# Mutational analysis of a nanobody designed against a PIN domain protein

The target is a PIN domain-containing protein from Bacteroidota.

Target sequence: MVLDTNLVIGYIRRGQSLPTRAIISVIVAAELEAFALKADWGYQKVYVMRTIFERFPPISISEELIPTYAFLDAYSQGKLKETPLLPGVSARNMGKNDLWLAATALYFDEELHTADNDFDHLHGAGVLVVKSV

Starting nanobody, numbered sequentially along the chain: QVQLVESGGGLVQAGGSLRLSCAASGYTFSIYYVGWYRQAPGKERELVAGIRIKSGSAYYADSVKGRFTISRDNAKNTVYLQMNSLKPEDTAVYYCAALTYLPRPRRYWGQGTQVTVSS

The two are predicted to dock like this:
Amino acid sequence: MVLDTNLVIGYIRRGQSLPTRAIISVIVAAELEAFALKADWGYQKVYVMRTIFERFPPISISEELIPTYAFLDAYSQGKLKETPLLPGVSARNMGKNDLWLAATALYFDEELHTADNDFDHLHGAGVLVVKSV
Amino acid sequence: QVQLVESGGGLVQAGGSLRLSCAASGYTFSIYYVGWYRQAPGKERELVAGIRIKSGSAYYADSVKGRFTISRDNAKNTVYLQMNSLKPEDTAVYYCAALTYLPRPRRYWGQGTQVTVSS
């Protein structure tokens, strides 16, 4: 399962272990490191964060994701004539970090776990979005 | 280049069950996802369940969770929708659709099969 940044922050704040099948993208790792600096996290939270990266080595973005990223971006904006958005679904310009997360989940055939509604339209593209708290 | 044929629709009493089939033919190796959609009169077509062909991982809309089960038989190039505990609100034309994205993104539709759930 691919976790978004906010879920990982939540696990750290609650002192909870990540699920054993968790996947951390390098995008999430970068956002989490930046969040720790901006929130002025103390030694204990930073240590937990670094321990998470040891147990769940962040996966890199690779050239193999490029077609998947392009597909999800064009799909989300409603630009694909032969794969239009489903009726009642509004076109959207997804954040670039969110696109990379969704591309990672689609490419590796993994669930994308998030509390965010910004991914809900992606069920129409075959991204398995799981809502978490 | 991909053809989909739905079957298994019909009339059933509330609380009953139906099993829909979606048989794919043609250039099927590029299919990565198959969804079951439904359209009730006067409503827009909605995705009710979907399956990743390689892994078998499934999606369900909230309205059908626990009642519907999507599955696939890759040897037969067929996707199934088992519909249990049917309600009158499930009455619709049901469509399967197959997604390919290489060399270019495309969704292929079947012709649809009617499901009618009587009170």

All structures and binding changes described here are predictions of a computational model, not experimental observations.

## 1. Y33→F

The interaction made by the Y33→F variant is predicted to keep the strength of the starting design, which remains the reference. In the binder's CDR1, both tyrosine and phenylalanine rest against target G126. Glycine leaves the backbone exposed to a flat ring, and the hydroxyl appears to add little here.

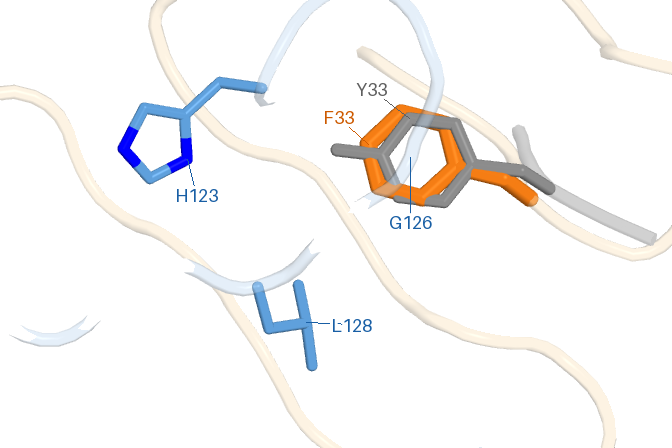
Y33→F with target H123, G126 and L128, showing the old side chain in gray, the new one in orange and target residues in blue. Each close-up shows one of several predicted models, with close polar atoms joined by dashes; a bond that most other predictions lack is treated as absent in the text.

## 2. Y59→R

The Y59→R substitution greatly reduces predicted affinity and is discarded. Y59, in CDR2, lies against target H123, whereas the model cannot place the arginine with confidence. A flexible, charged side chain may be a poor partner for the histidine ring, although the uncertain structure leaves this tentative.

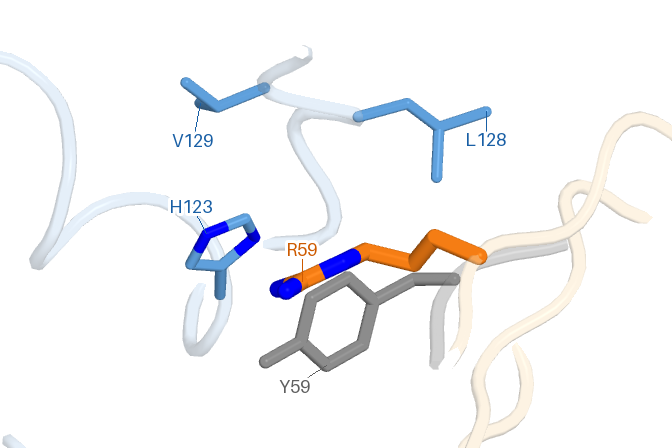
Y59→R with target H123, L128 and V129.

## 3. R104→W

R104→W is expected to leave binding essentially as is, so the reference stands. This CDR3 arginine only grazes target E82, and tryptophan finds no consistent partner. Binder Y32 gains packing with target A125, and binder Y101 with target L106, without evident benefit. Position 104 seems peripheral to the interface.

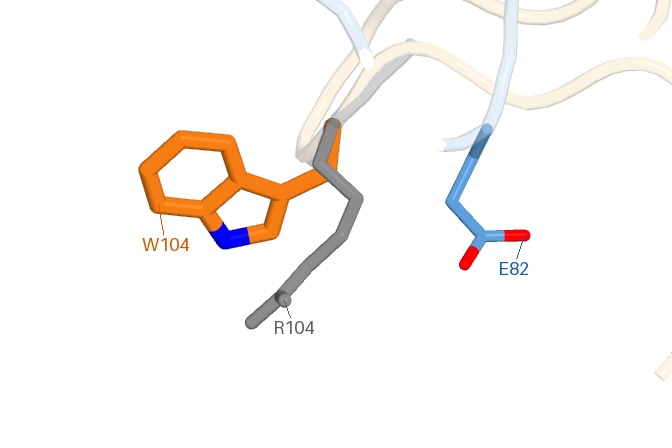
R104→W with target E82.

## 4. Y59→S

The predicted effect of Y59→S is to weaken binding sharply, and the candidate is dropped. Serine touches target L128 instead of H123. Elsewhere, binder Y33, R107 and W109 gain contacts with target L128, Y75 and L86, respectively, while binder Y101 loses its hydrogen bond to target T68. The gains apparently cannot replace an aromatic ring against H123.

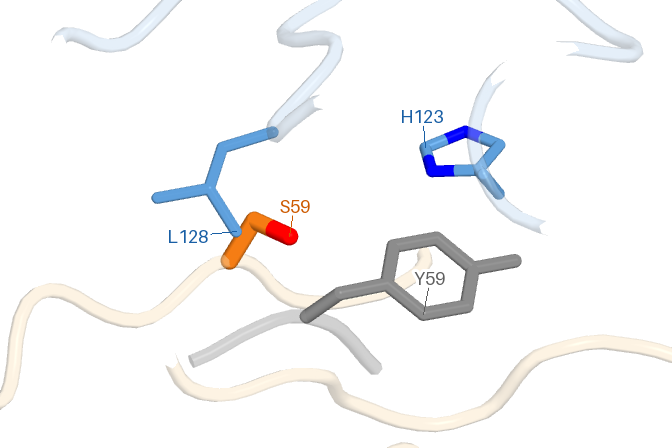
Y59→S with target H123 and L128.

## 5. S57→G

The S57→G variant gains modelled binding strength and becomes the reference. Both serine and glycine at this CDR2 position merely brush target L128, so the contacts do not explain the gain. Glycine permits backbone angles unfavorable to other residues and may let the loop settle more easily.

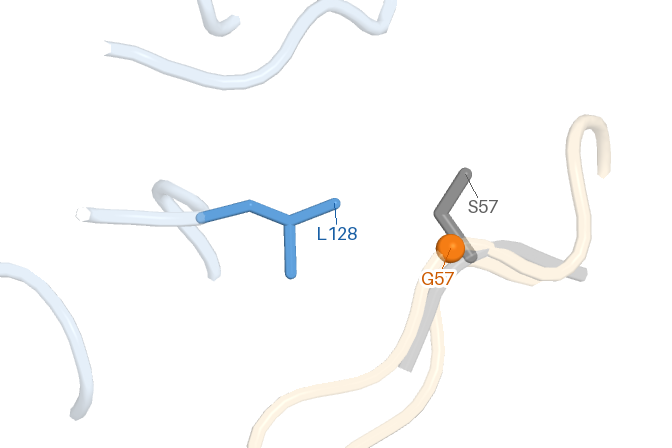
S57→G with target L128.

## 6. S55→L

The S55→L substitution lowers computed affinity and is not retained. S55, in CDR2, hydrogen-bonds to target D109 through both its backbone and its side chain. Leucine preserves the backbone bond but replaces the other with packing against target D109 and E110. These acidic residues probably suit a small hydroxyl donor better than a hydrocarbon.

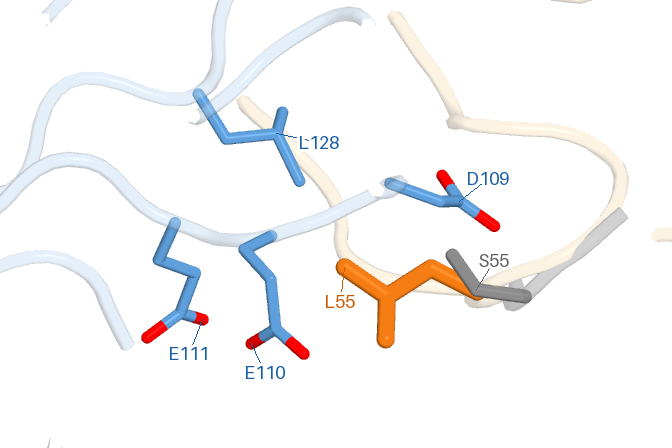
S55→L with target D109, E110, E111 and L128.

## 7. Y33→F

Y33→F, now on the reference carrying G57, is expected to make little difference to binding, and tyrosine stays. Either ring again covers target G126, supporting the inference that the ring matters more than its hydroxyl.

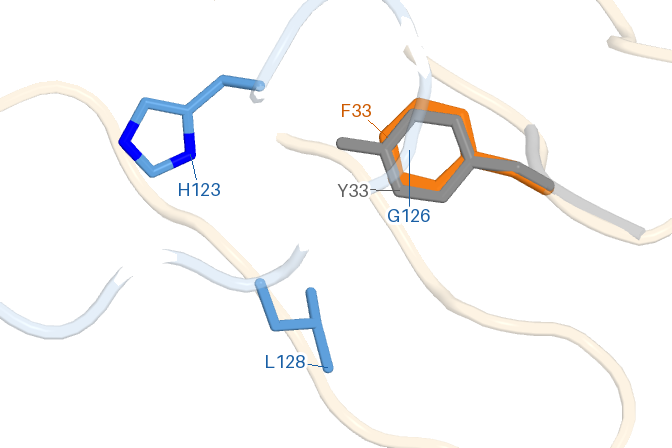
Y33→F with target H123, G126 and L128.

## 8. P105→M

In the model, P105→M leaves binding about where it was, and the mutation is not adopted. The CDR3 proline contacts target F71 and L80, and its backbone hydrogen-bonds to target T83. Methionine retains F71 and reaches target T68, but gives up the others.

Other contacts shift too. Binder Y101 loses its hydrogen bond to T68 and its packing with F71, the backbone bond to T83 passes from binder R106 to R107, and binder R52 gains packing with target L106. Gains and losses appear to balance.

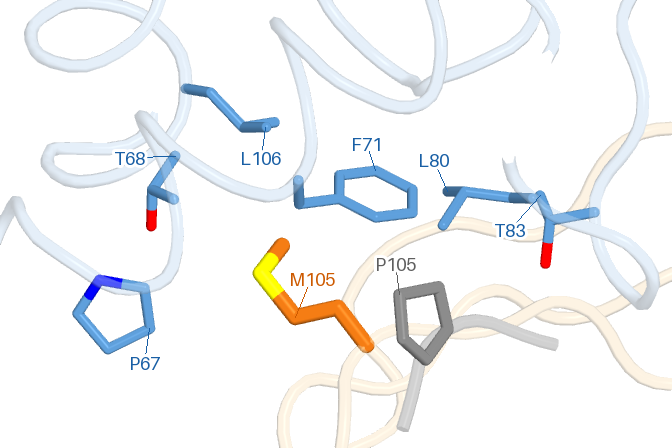
P105→M with target P67, T68, F71, L80, T83 and L106.

## 9. P105→F

The interaction made by the P105→F variant is predicted to be stronger than that of the reference, which it replaces while keeping G57. Phenylalanine exchanges proline's contacts with target L80 and T83 for a broader seat on the helix bearing target P67, T68 and F71.

Binder R52, Y101, R106 and R107 change partners just as they do with methionine, so that rearrangement alone is unlikely to explain the gain. The difference probably lies in the rigid aromatic ring, which reaches P67 while still meeting F71.

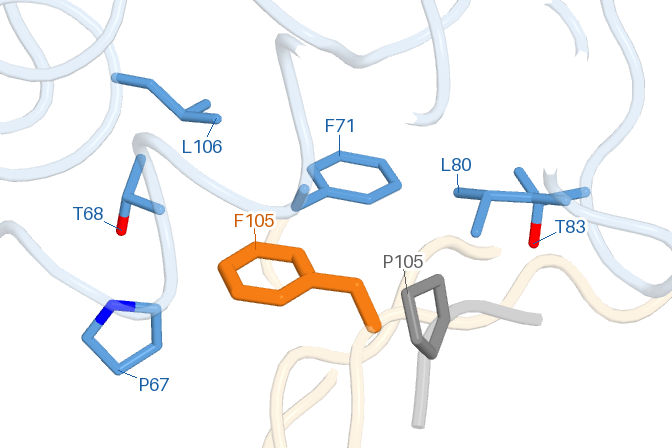
P105→F with target P67, T68, F71, L80, T83 and L106.

## 10. Y32→R

The Y32→R substitution causes a large fall in predicted affinity and is rejected. This CDR1 tyrosine leans against target L106 and hydrogen-bonds to the backbone of target A125. Arginine sustains neither contact and forms no lasting alternative. The site seems to need nonpolar surface and a well-placed polar tip together.

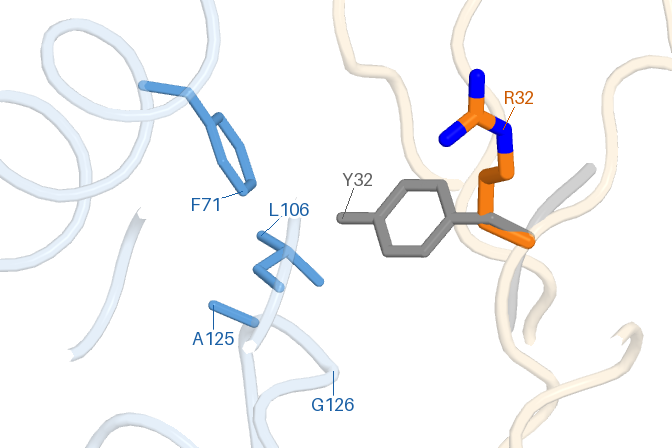
Y32→R with target F71, L106, A125 and G126.

## 11. R106→K

R106→K is expected to leave binding roughly unchanged, and the reference keeps arginine. Both CDR3 side chains lie alongside target E82 and form a salt bridge with it. A positive charge on a long side chain appears sufficient.

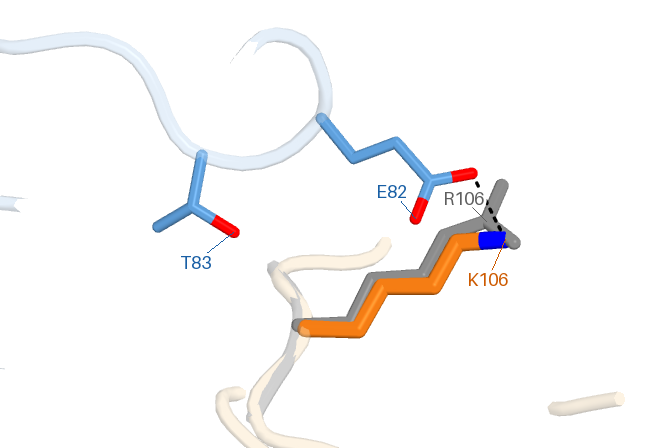
R106→K with target E82 and T83.

## 12. R52→V

What R52→V does to modelled binding is weaken it severely, so the candidate is set aside. R52, in CDR2, forms a salt bridge with target D109, hydrogen-bonds to the backbone of target L106 and G126, and nestles among target L106, D109 and L128. Valine retains only packing with D109 and L128. Loss of the polar network is the likely cause, since a short hydrocarbon can neither pair with the acid nor donate hydrogen bonds.

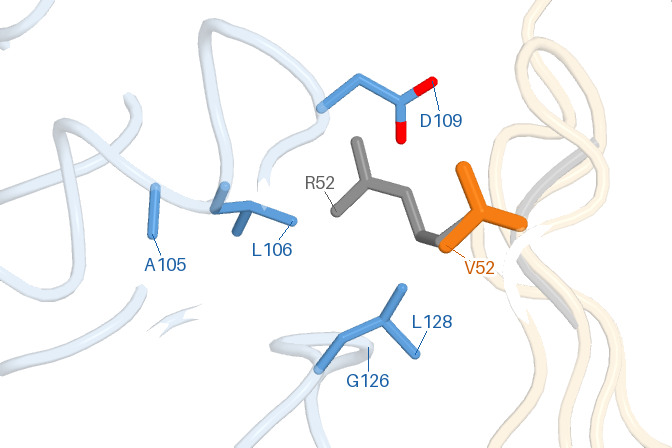
R52→V with target A105, L106, D109, G126 and L128.

## 13. Y33→T

The Y33→T variant loses much of the reference's predicted binding strength and is not carried forward. In the current reference, binder Y33 covers target G126 and also hydrogen-bonds to the backbone of target H123. Threonine keeps only the G126 contact, and binder R107 loses its backbone bond to target T83. Because phenylalanine is tolerated in the earlier backgrounds, the missing ring is a likelier cause than the missing bond to H123 alone.

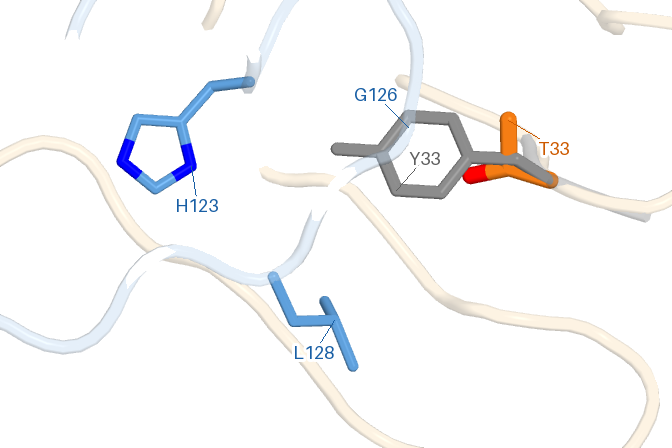
Y33→T with target H123, G126 and L128.

## 14. Y59→G

The Y59→G substitution reduces computed affinity, and the reference is unchanged. Glycine abandons target H123 and makes only glancing contact with target L128. Binder F105 loses target P67, binder R107 trades its backbone bond to target T83 for one to E82, and binder W109 gains target L86. None of the replacements tried at position 59 reproduces the H123 contact, which may explain why all fare worse than tyrosine.

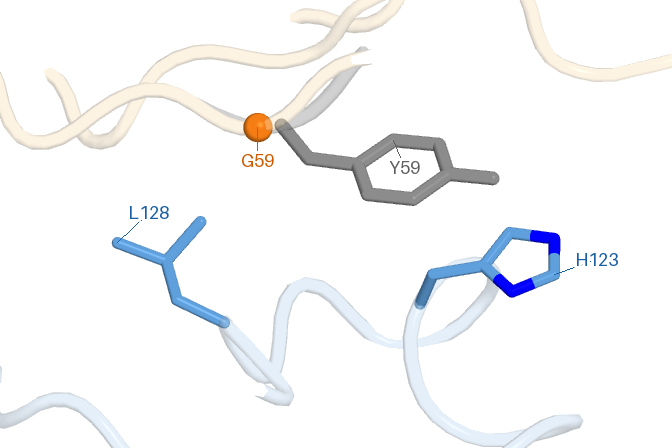
Y59→G with target H123 and L128.

## 15. L99→T

L99→T is expected to weaken binding and is not kept. The CDR3 leucine sits against target A125, while threonine holds no persistent contact. The shorter, more polar side chain probably cannot reach and cover this small hydrophobic surface.

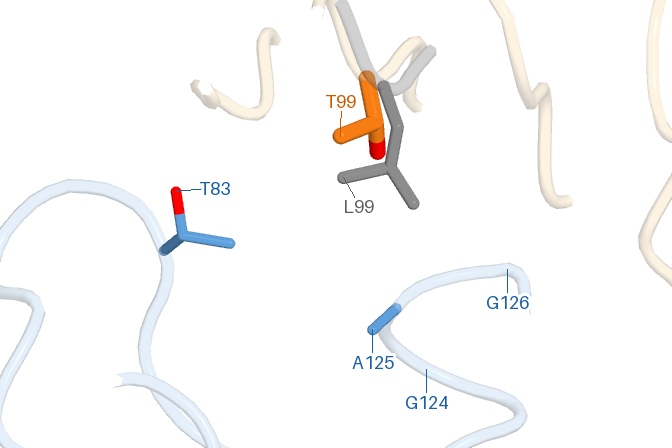
L99→T with target T83, G124, A125 and G126.

## 16. R104→N

The modelled effect of R104→N on binding is negligible, and arginine is retained. Neither residue engages the target consistently. Together with the tryptophan result, this suggests that binder position 104 tolerates very different sizes and chemistries.

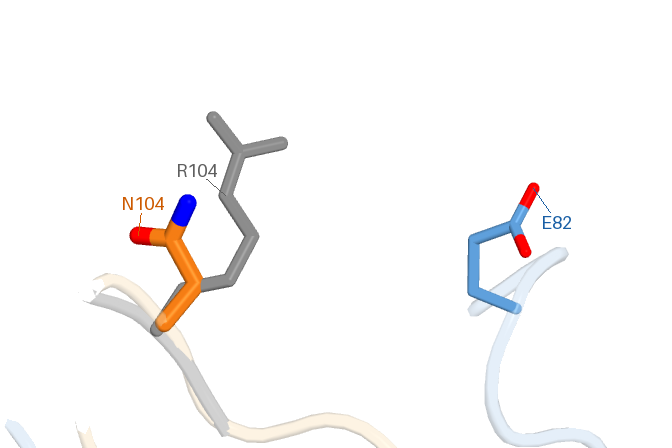
R104→N with target E82.

## The final design and the target's preferences

The best design carries S57→G + P105→F. It is predicted to bind far better than the starting nanobody, and its interface is modelled with confidence.

Final sequence: QVQLVESGGGLVQAGGSLRLSCAASGYTFSIYYVGWYRQAPGKERELVAGIRIKSGGAYYADSVKGRFTISRDNAKNTVYLQMNSLKPEDTAVYYCAALTYLPRFRRYWGQGTQVTVSS

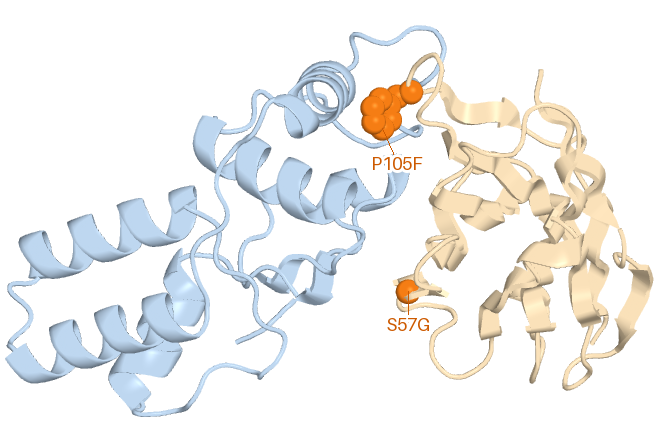
The final complex, with the target in pale blue, the binder in pale orange and the side chains that differ from the start as orange spheres.

The predictions favor aromatic residues at several binder positions: tyrosine at 32 against target L106 and A125, tyrosine or phenylalanine at 33 over target G126, tyrosine at 59 beside target H123, and phenylalanine at 105 along target P67, T68 and F71. They also favor leucine at binder position 99 against target A125, and glycine over serine at 57.

The target's acidic residues appear to want complementary partners. Binder R52 and S55 serve target D109, while arginine or lysine at binder position 106 serves target E82. Binder Y37, E44, L47 and R107 also contact the target, at L86, P87 and G88, H123, and T83, P84 and G124, respectively, but their alternatives are untested. Binder position 104 accepts both changes tried.

The predictions disfavor arginine in place of binder Y32 or Y59, small residues at 33 or 59, threonine at 99, and hydrocarbon side chains in place of the polar groups at 52 and 55.